The target was a PLAT domain-containing protein from Synergistaceae.

Target sequence: MILEKDLIFCEGKELSGGDAATDVIDLVKGGDAIGDEMYFVGVCSAAGAGGTSAVFSLETSDASDFSTKKALYRSDEVTLAELTAGKKLFAVRVPRGCKRYLRGYIDVTGTFTAGKVDMFLVEGDHHSYEDL

Starting nanobody (VHH), numbered sequentially along the chain: QVQLVESGGSLVQPGGSLRLSCAASGRTLYIMVMGWFRQAPGKEREFVAAINLFFGDTNYADSAKGRFTLSRDNTKNTVYLQMNSLKPDDTAVYYCAASRKFSVDTDDGKYNYWGQGTQVTVSS

In silico complex, binder last:
């Protein structure tokens, strides 16, 4: 089973490309369509090299070109040492305030010569309460 | 495609210990939860334990609490079930399961991928 394509911001996105936006997810009927049970998740799909660090963001906008944008989430700095293949980099509940469009954004420090990340949305109820 | 392979099942005496392993392969980056179910002959499959691979939070069936410990190896796509103080009632086929959702759920219908099982037998 693989994730549905409309929940994927990027797959194998190269850090060597520098600061960059991901693909855009169109929520169509506005941000409340995302619901309370969605997580923004990033994983390292290939080990980083050459750079120093990266910061990953979830951005939202009313405009498909992101001319007016808001950051909903910004990760802690992910160091080169943490950018190892298979590493789960972050997972956060999608905050309230989503507009029609969502995208991931990557800010790099230094010049990467290798490294790939996947960023996507995941359904699920991450239990922070004891149900048992 | 994700494949799950269990190992570590064997025959042990009551009061003994076993460590089960489940290794995931394929598109494992998208697996969020891994866990264990078991099925004794003539019984329905039942939840044992599961762990969220990002947050590390766990859920244990009442029959497992205090005796079984679930852990993960972040580098190997592998989860472990340490089973201590084993009883004859623990005799079952143990199945590894994985989910693409974050829910650490006791319902086996919430799990997308299943292993073939490993036999645990607790008897003299």
């Amino acid at each position: 089973m693989i994730l549905e394509k409309d929940l994927i911001f990027c797959e194998g996105k190269e850090l060597s490309g520098g600061d960059a936006a991901t693909d855009v997810i169109d929520l169509v009927k506005g941000g409340d369509a995302i619901g309370d049970e969605m997580y923004f998740v990033g994983v390292c799909s290939a080990a980083g090299a050459g750079g120093t660090s990266a910061v990953f963001s979830l951005e939202t906008s009313d405009a498909s070109d992101f001319s007016t944008k808001k950051a909903l989430y910004r990760s802690d700095e992910v160091t080169l040492a943490e950018l190892t293949a298979g590493k789960k980099l972050f997972a956060v509940r999608v905050p309230r305030g989503c507009k029609r469009y969502l995208r991931g954004y990557i800010d790099v420090t230094g010049t990467f010569t290798a490294g790939k990340v996947d960023m996507f949305l995941v359904e699920g109820d991450h239990h922070s309460y004891e149900d048992l | 495609q994700v494949q799950l392979v269990e190992s570590g099942g064997s025959l042990v005496q009551p009061g003994g210990s076993l460590r089960l392993s489940c290794a995931a392969s394929g598109r494992t980056l998208y697996i969020m939860v891994m866990g264990w179910f078991r099925q004794a002959p003539g019984k329905e499959r039942e939840f044992v334990a599961a762990i969220n691979l990002f947050f590390g939070d766990t859920n244990y069936a009442d029959s497992a609490k205090g005796r079984f410990t679930l852990s993960r190896d972040n580098t190997k796509n592998t989860v472990y079930l340490q089973m201590n103080s084993l009883k004859p009632d623990d005799t079952a086929v143990y199945y590894c399961a994985a989910s693409r959702k974050f829910s650490v759920d006791t319902d086996d219908g919430k799990y997308n991928y299943w292993g073939q099982g490993t036999q645990v037998t607790v008897s003299s």

All structures and binding outcomes here were computed, and none was measured in an experiment.

The Met32Phe variant, in CDR1, was predicted to leave the binder less able to bind the target than the starting design. Met32 had rested against the target's Phe120 and Val122. The variant could not be placed on the target with confidence, so no new contacts were available to explain the loss. The starting sequence remained the working design.

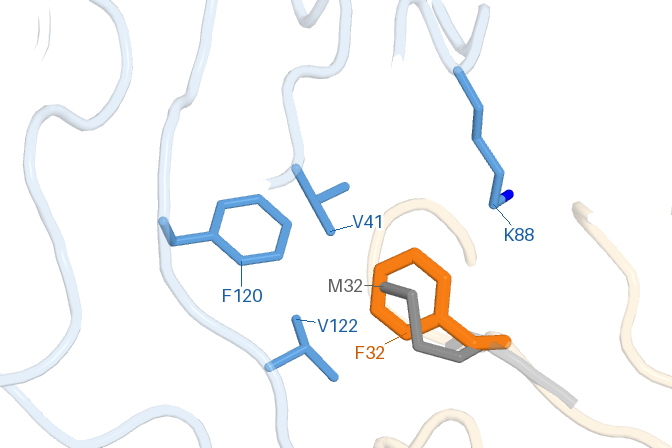
Met32Phe beside target Val41, Lys88, Phe120 and Val122, with the old side chain in gray, the new one in orange and target residues in blue. Only one of the repeated predictions is pictured each time, with dashes for its possible hydrogen bonds; the text goes by what most predictions agree on, which may be fewer bonds.

The variant combining Tyr30Phe in CDR1 with Leu53Gly in CDR2 was modelled as a worse binder than the working design. Tyr30 had hydrogen-bonded to the target's Glu11 and Asp118 and leaned on its Phe120, while Leu53 only grazed target Lys88. No reliable binding mode emerged. Removing the tyrosine hydroxyl or loosening CDR2 with glycine could each have contributed, and neither replacement was kept.

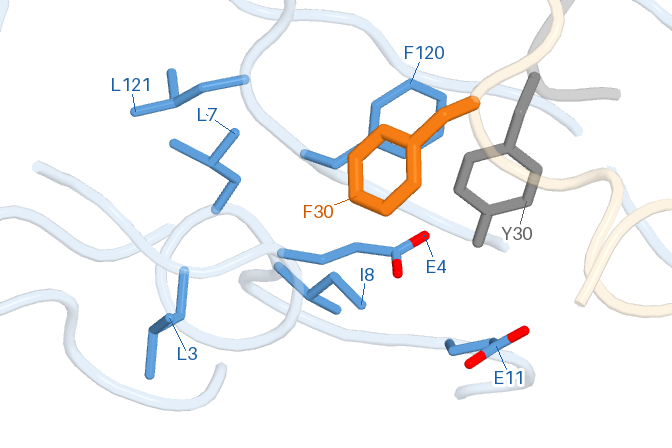
Tyr30Phe among target residues including Leu3, Ile8, Glu11 and Phe120.

With Tyr30Arg, predicted binding was about the same. Arginine gave up the hydrogen bonds to target Glu11 and Asp118, but stayed against Phe120 and reached Ile8. Its long side chain may have supplied enough nonpolar contact to offset the lost bonds. The working design kept Tyr30.

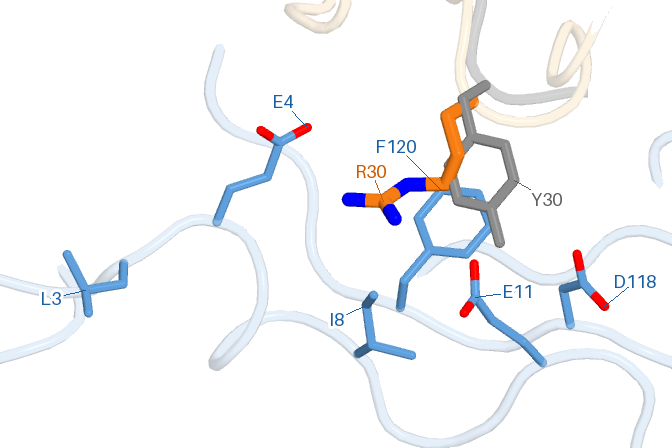
Tyr30Arg with target Ile8, Glu11, Asp118 and Phe120 nearby.

Modelling suggested that, upon Phe102Met in CDR3, the binder gained affinity for the target. Phenylalanine had touched target Tyr39, Val41, Ala91, Val122 and Gly124. Methionine retained only Tyr39 and Val122, along with the main-chain hydrogen bond to the backbone of target Glu123. The smaller footprint did not itself explain the gain, though a flexible side chain may have fitted more easily than a rigid ring. Met102 was carried forward.

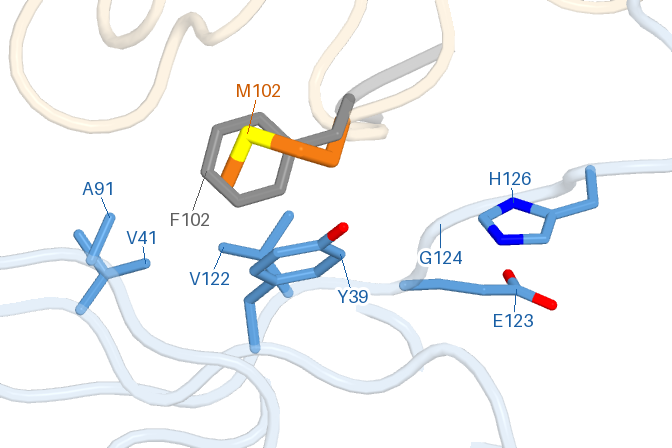
Phe102Met among target residues including Tyr39, Val41, Ala91, Val122 and Glu123.

The variant with Arg100Thr and Asn112Glu, both in CDR3, was expected to leave the binder better able to bind the target. Position 100 only brushed target Val122 before and after, position 112 made no lasting contact in either form, and the binder's Lys101 lost its salt bridge to target Glu123. These contacts did not account for the improvement, and neither replacement could be credited alone. Both entered the working design.

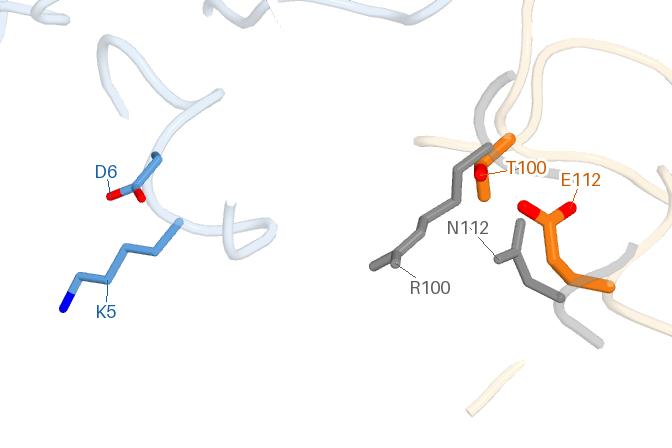
Arg100Thr and Asn112Glu, shown with target Lys5 and Asp6.

The variant pairing Phe55Leu in CDR2 with Ser103Asn in CDR3 was a worse predicted binder than the working design. Phe55 had lain against target Tyr39 and Ala91, which the smaller leucine hardly reached. Ser103 had hydrogen-bonded to the backbone of target Asp125, whereas asparagine simply touched Gly124. The binder's Val104 also lost contact with target Tyr129. Reduced packing or the missing bond could have been responsible, and the pair was dropped.

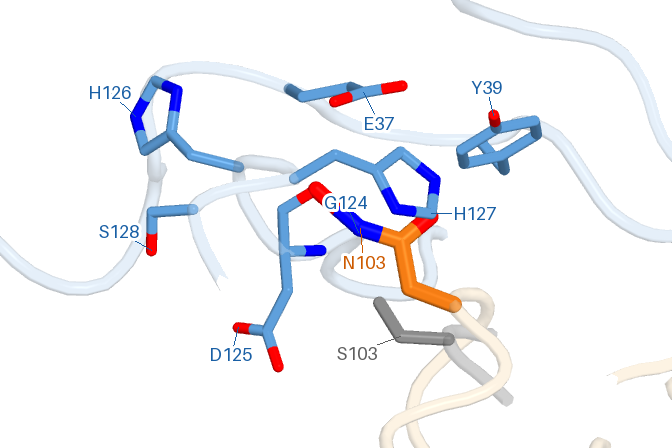
Ser103Asn near target Tyr39 and the stretch from Gly124 to Ser128.

When Met32Phe was combined with Asp57Asn in CDR2, computed binding improved. Phe32 kept methionine's contacts with target Phe120 and Val122 and added Val41 and Lys88. Asn57 met target Tyr129, where aspartate had had no steady partner. The backbones of binder Thr28, Leu29 and Ile31 gained hydrogen bonds to target Lys88. In exchange, the binder lost Arg27's salt bridge to target Glu11, Phe54's contact with target Val41 and Val104's contact with target Tyr129.

Because Met32Phe alone had fared worse in the starting sequence, its effect probably depended on Asn57, on the earlier CDR3 replacements, or on both. One untested possibility was that Phe102Met had freed room near target Val41 for the new ring. Phe32 and Asn57 both joined the working design.

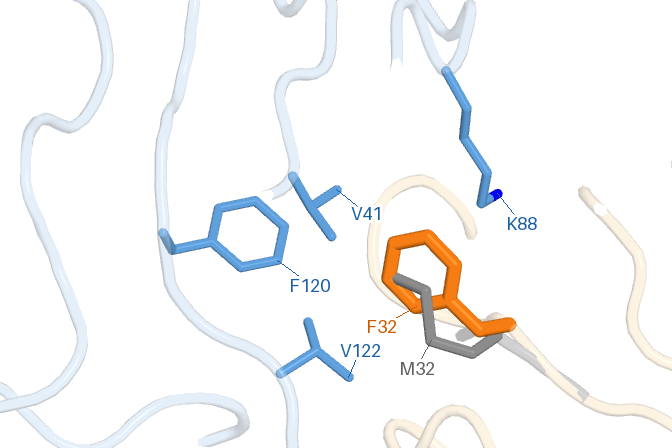
Met32Phe with target Val41, Lys88, Phe120 and Val122 around it.

Modelling suggested that, upon Tyr30Val and Ser103Lys, the binder lost much of its affinity. In the working design, Tyr30 lay against target Ile2, Leu3 and Phe120 and hydrogen-bonded to Asp118, while Ser103 hydrogen-bonded to target Asp125. The variant yielded no trustworthy complex. Valine may have been too short to span the first site, or lysine too long for the second. Neither was retained.

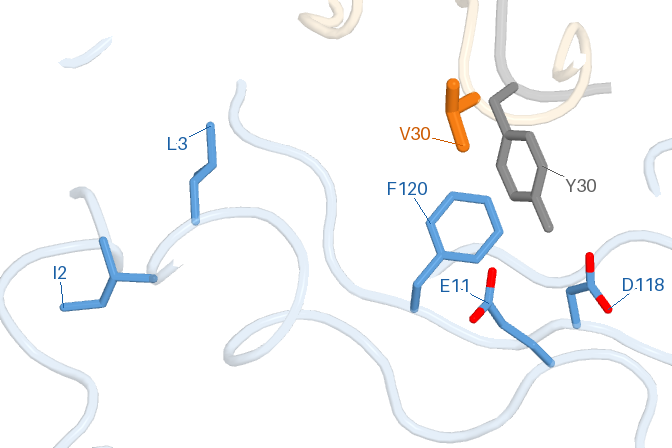
Tyr30Val beside target Ile2, Leu3, Glu11, Asp118 and Phe120.

The variant with Phe54Tyr in CDR2 and Asp105Ser in CDR3 was predicted to leave the binder less able to bind. Tyrosine touched the same target residues as phenylalanine: Lys88, Phe90 and Ala91. Serine removed a negative charge close to target Asp125, and the binder's Ser103 gained packing against that residue. These seemingly harmless changes left the loss unexplained, although a hydroxyl on a largely nonpolar patch may have carried a cost. The working design was unchanged.

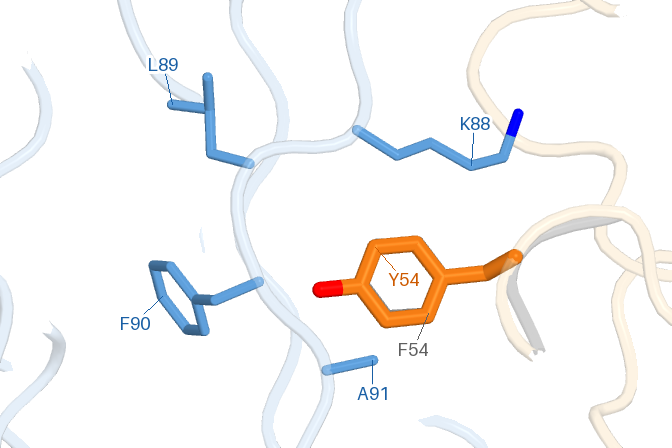
Phe54Tyr alongside target Lys88, Leu89, Phe90 and Ala91.

The Ile31Phe and Thr100Ser variant was modelled as a far worse binder than the working design. The backbone hydrogen bonds from binder positions 29 and 31 to target Lys88 disappeared, and Phe31 only skimmed that lysine. Thr100 had rested on target Ile2, whereas serine made just glancing contact with Met1 and Val122. The bulky ring may have disturbed the CDR1 backbone, but its effect could not be separated from the loss of threonine's methyl group. Both replacements were discarded.

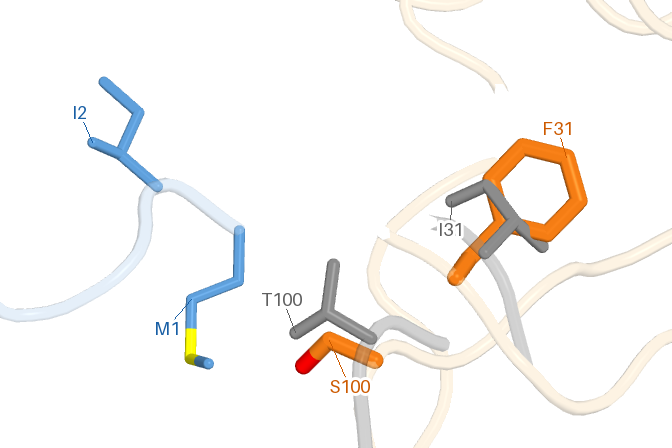
Thr100Ser and Ile31Phe, shown with target Met1 and Ile2.

With Phe32Tyr and Phe54Trp together, predicted binding suffered badly. Phe32 had sat among target Val41, Lys88, Phe120 and Val122, and Phe54 against target Lys88, Phe90 and Ala91. No dependable placement was found for the variant. An added hydroxyl at the first site or a larger ring at the second may have fitted these mostly hydrophobic surfaces poorly. Both phenylalanines stayed.

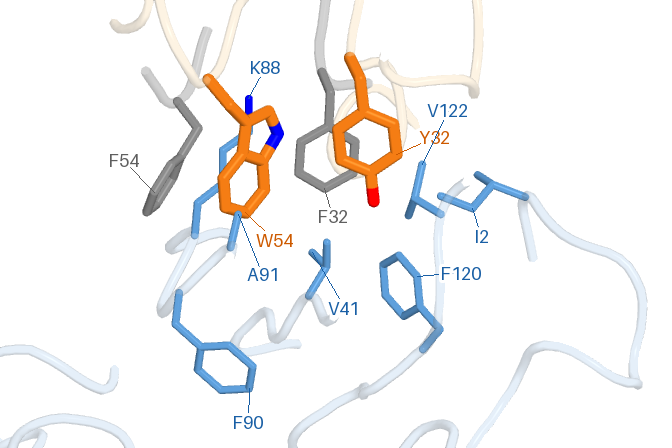
Phe54Trp and Phe32Tyr among target residues including Val41, Lys88, Phe90, Ala91, Phe120 and Val122.

Modelling suggested that, upon Tyr30Arg and Lys101Ile, affinity fell sharply. Arg30 formed a salt bridge with target Glu11 and stayed on Phe120, but lost tyrosine's contacts with Ile2, Leu3 and Asp118. Ile101 scarcely reached target Val122 and Glu123, where lysine had lain against Glu123. The binder also shifted on the target, and its Thr28 and Leu29 lost their backbone bonds to target Lys88. Since Tyr30Arg had been roughly neutral earlier, Lys101Ile may have done the damage, or tyrosine may have become more important as the interface changed. The pair was not kept.

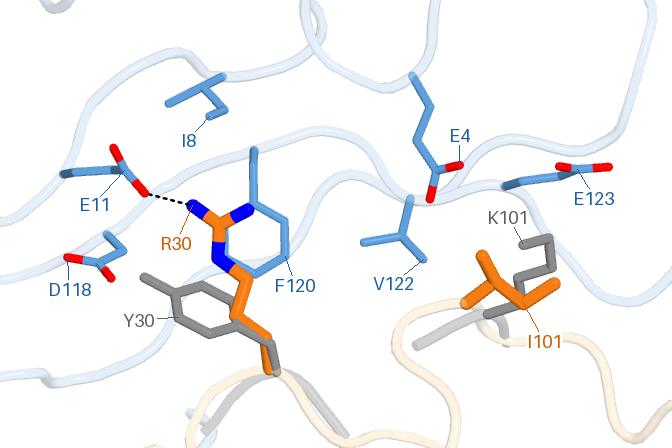
Tyr30Arg and Lys101Ile near target residues including Glu11, Asp118, Phe120, Val122 and Glu123.

The Phe55Tyr and Ser103Asn variant was expected to leave the binder less able to bind the target. Tyr55 stayed on target Tyr39 and Ala91 and added a hydrogen bond to the Ala91 backbone, but lost Tyr129. Asn103 touched target Gly124, Asp125 and Ser128, exchanging serine's hydrogen bond to Asp125 for one to that residue's backbone. Binder Thr28 lost its bond to target Lys88. The new contacts apparently did not repay the losses, and the working design stood.

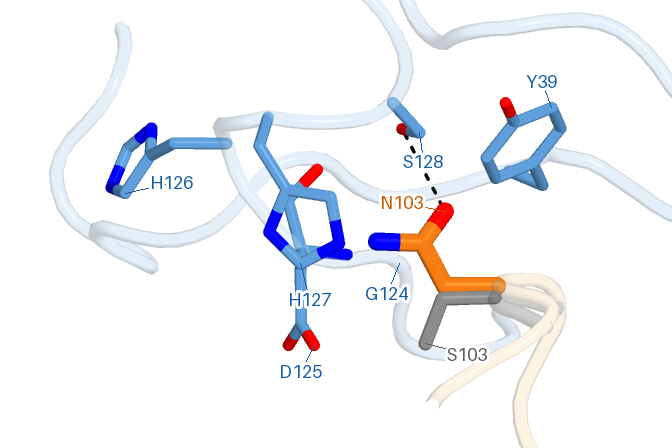
Ser103Asn with target Tyr39, Gly124, Asp125, His126, His127 and Ser128.

The Phe54Arg variant was computed to be a far worse binder than the working design. The ring had covered target Lys88, Phe90 and Ala91, and with arginine the binder had no convincing position on the target. The likely cost was losing hydrophobic contact while bringing a positive charge close to Lys88. Phe54 was retained.

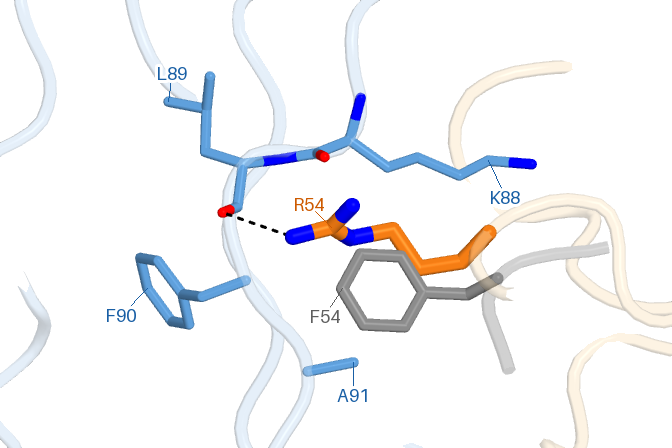
Phe54Arg next to target Lys88, Leu89, Phe90 and Ala91.

With Ile31Asp, modelled binding suffered severely. Ile31 had engaged target Lys88 through its backbone, a bond that aspartate could in principle also make, and the variant's complex was too uncertain to show new contacts. Together with the earlier variant containing Ile31Phe, this suggested that isoleucine helped hold CDR1 in shape. The working design kept Ile31.

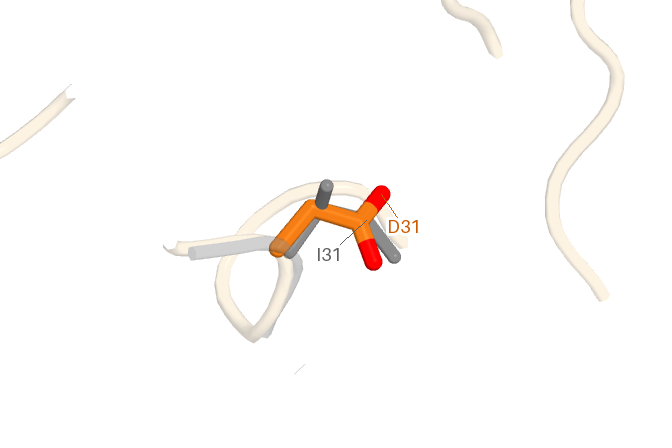
Ile31Asp, with no target residue close enough to be drawn.

Modelling suggested that, upon Asn57Thr, the binder retained about the same affinity. Asparagine had touched target Tyr129, and threonine touched target Asp131 instead. The position appeared to accept either small, neutral polar side chain, and Asn57 stayed.

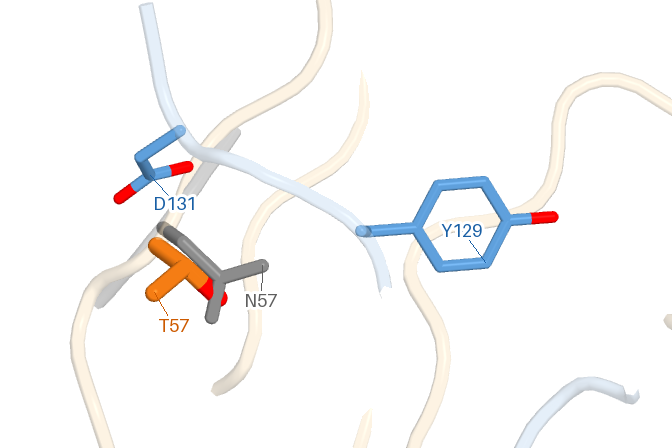
Asn57Thr beside target Tyr129 and Asp131.

The Phe32His variant was predicted to leave the binder far less able to bind the target. Phenylalanine had contacted target Val41, Lys88, Phe120 and Val122, whereas histidine gave no reliable bound structure. A more polar ring probably suited this hydrophobic patch poorly, consistent with the variant containing Phe32Tyr. The replacement was dropped.

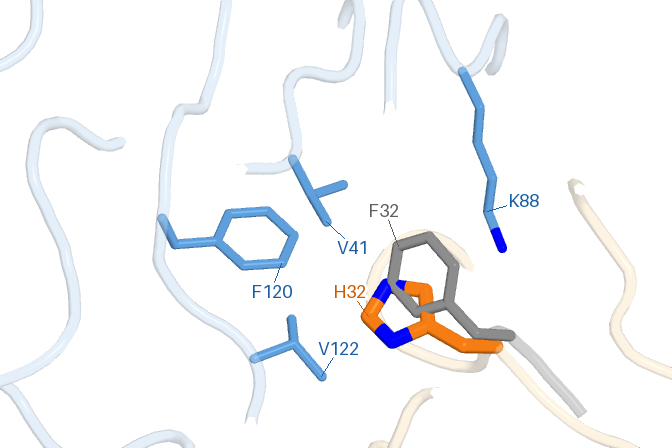
Phe32His among target Val41, Lys88, Phe120 and Val122.

The best design overall carried Met32Phe, Asp57Asn, Arg100Thr, Phe102Met and Asn112Glu. It was predicted to bind far better than the starting nanobody, although confidence in its modelled interface was only moderate.

Final sequence: QVQLVESGGSLVQPGGSLRLSCAASGRTLYIFVMGWFRQAPGKEREFVAAINLFFGNTNYADSAKGRFTLSRDNTKNTVYLQMNSLKPDDTAVYYCAASTKMSVDTDDGKYEYWGQGTQVTVSS

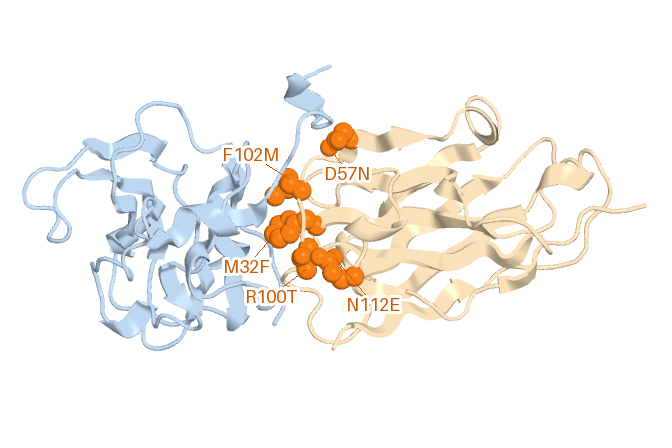
The whole final complex, with the target in pale blue, the binder in pale orange and side chains that differ from the start as orange spheres.

The predictions favored a binder that covered the target's hydrophobic strand residues with nonpolar side chains. In the final setting this meant Phe32 against target Val41, Phe120 and Val122, Phe54 against target Phe90 and Ala91, and Phe55 against target Tyr39, Ala91 and Tyr129. At binder position 102, flexible methionine was preferred to phenylalanine and preserved the backbone bond to target Glu123. Phe32 was favored only in the company of the other retained replacements.

Around that core, the predictions favored a CDR1 backbone hydrogen-bonded to target Lys88, with isoleucine at binder position 31 and Tyr30 reaching target Asp118. Binder position 57 took asparagine or threonine about equally well. Thr100, Lys101 and the small, polar Ser103 appeared best left in place, though that evidence came only from paired replacements.

The clearest things to avoid were histidine at binder position 32, arginine at 54 and aspartate at 31, each of which alone caused a large predicted loss. Paired variants that put tyrosine or tryptophan in place of the core phenylalanines were also disfavored, as were those that gained a salt bridge or hydrogen bond elsewhere while losing CDR1 backbone bonds to target Lys88.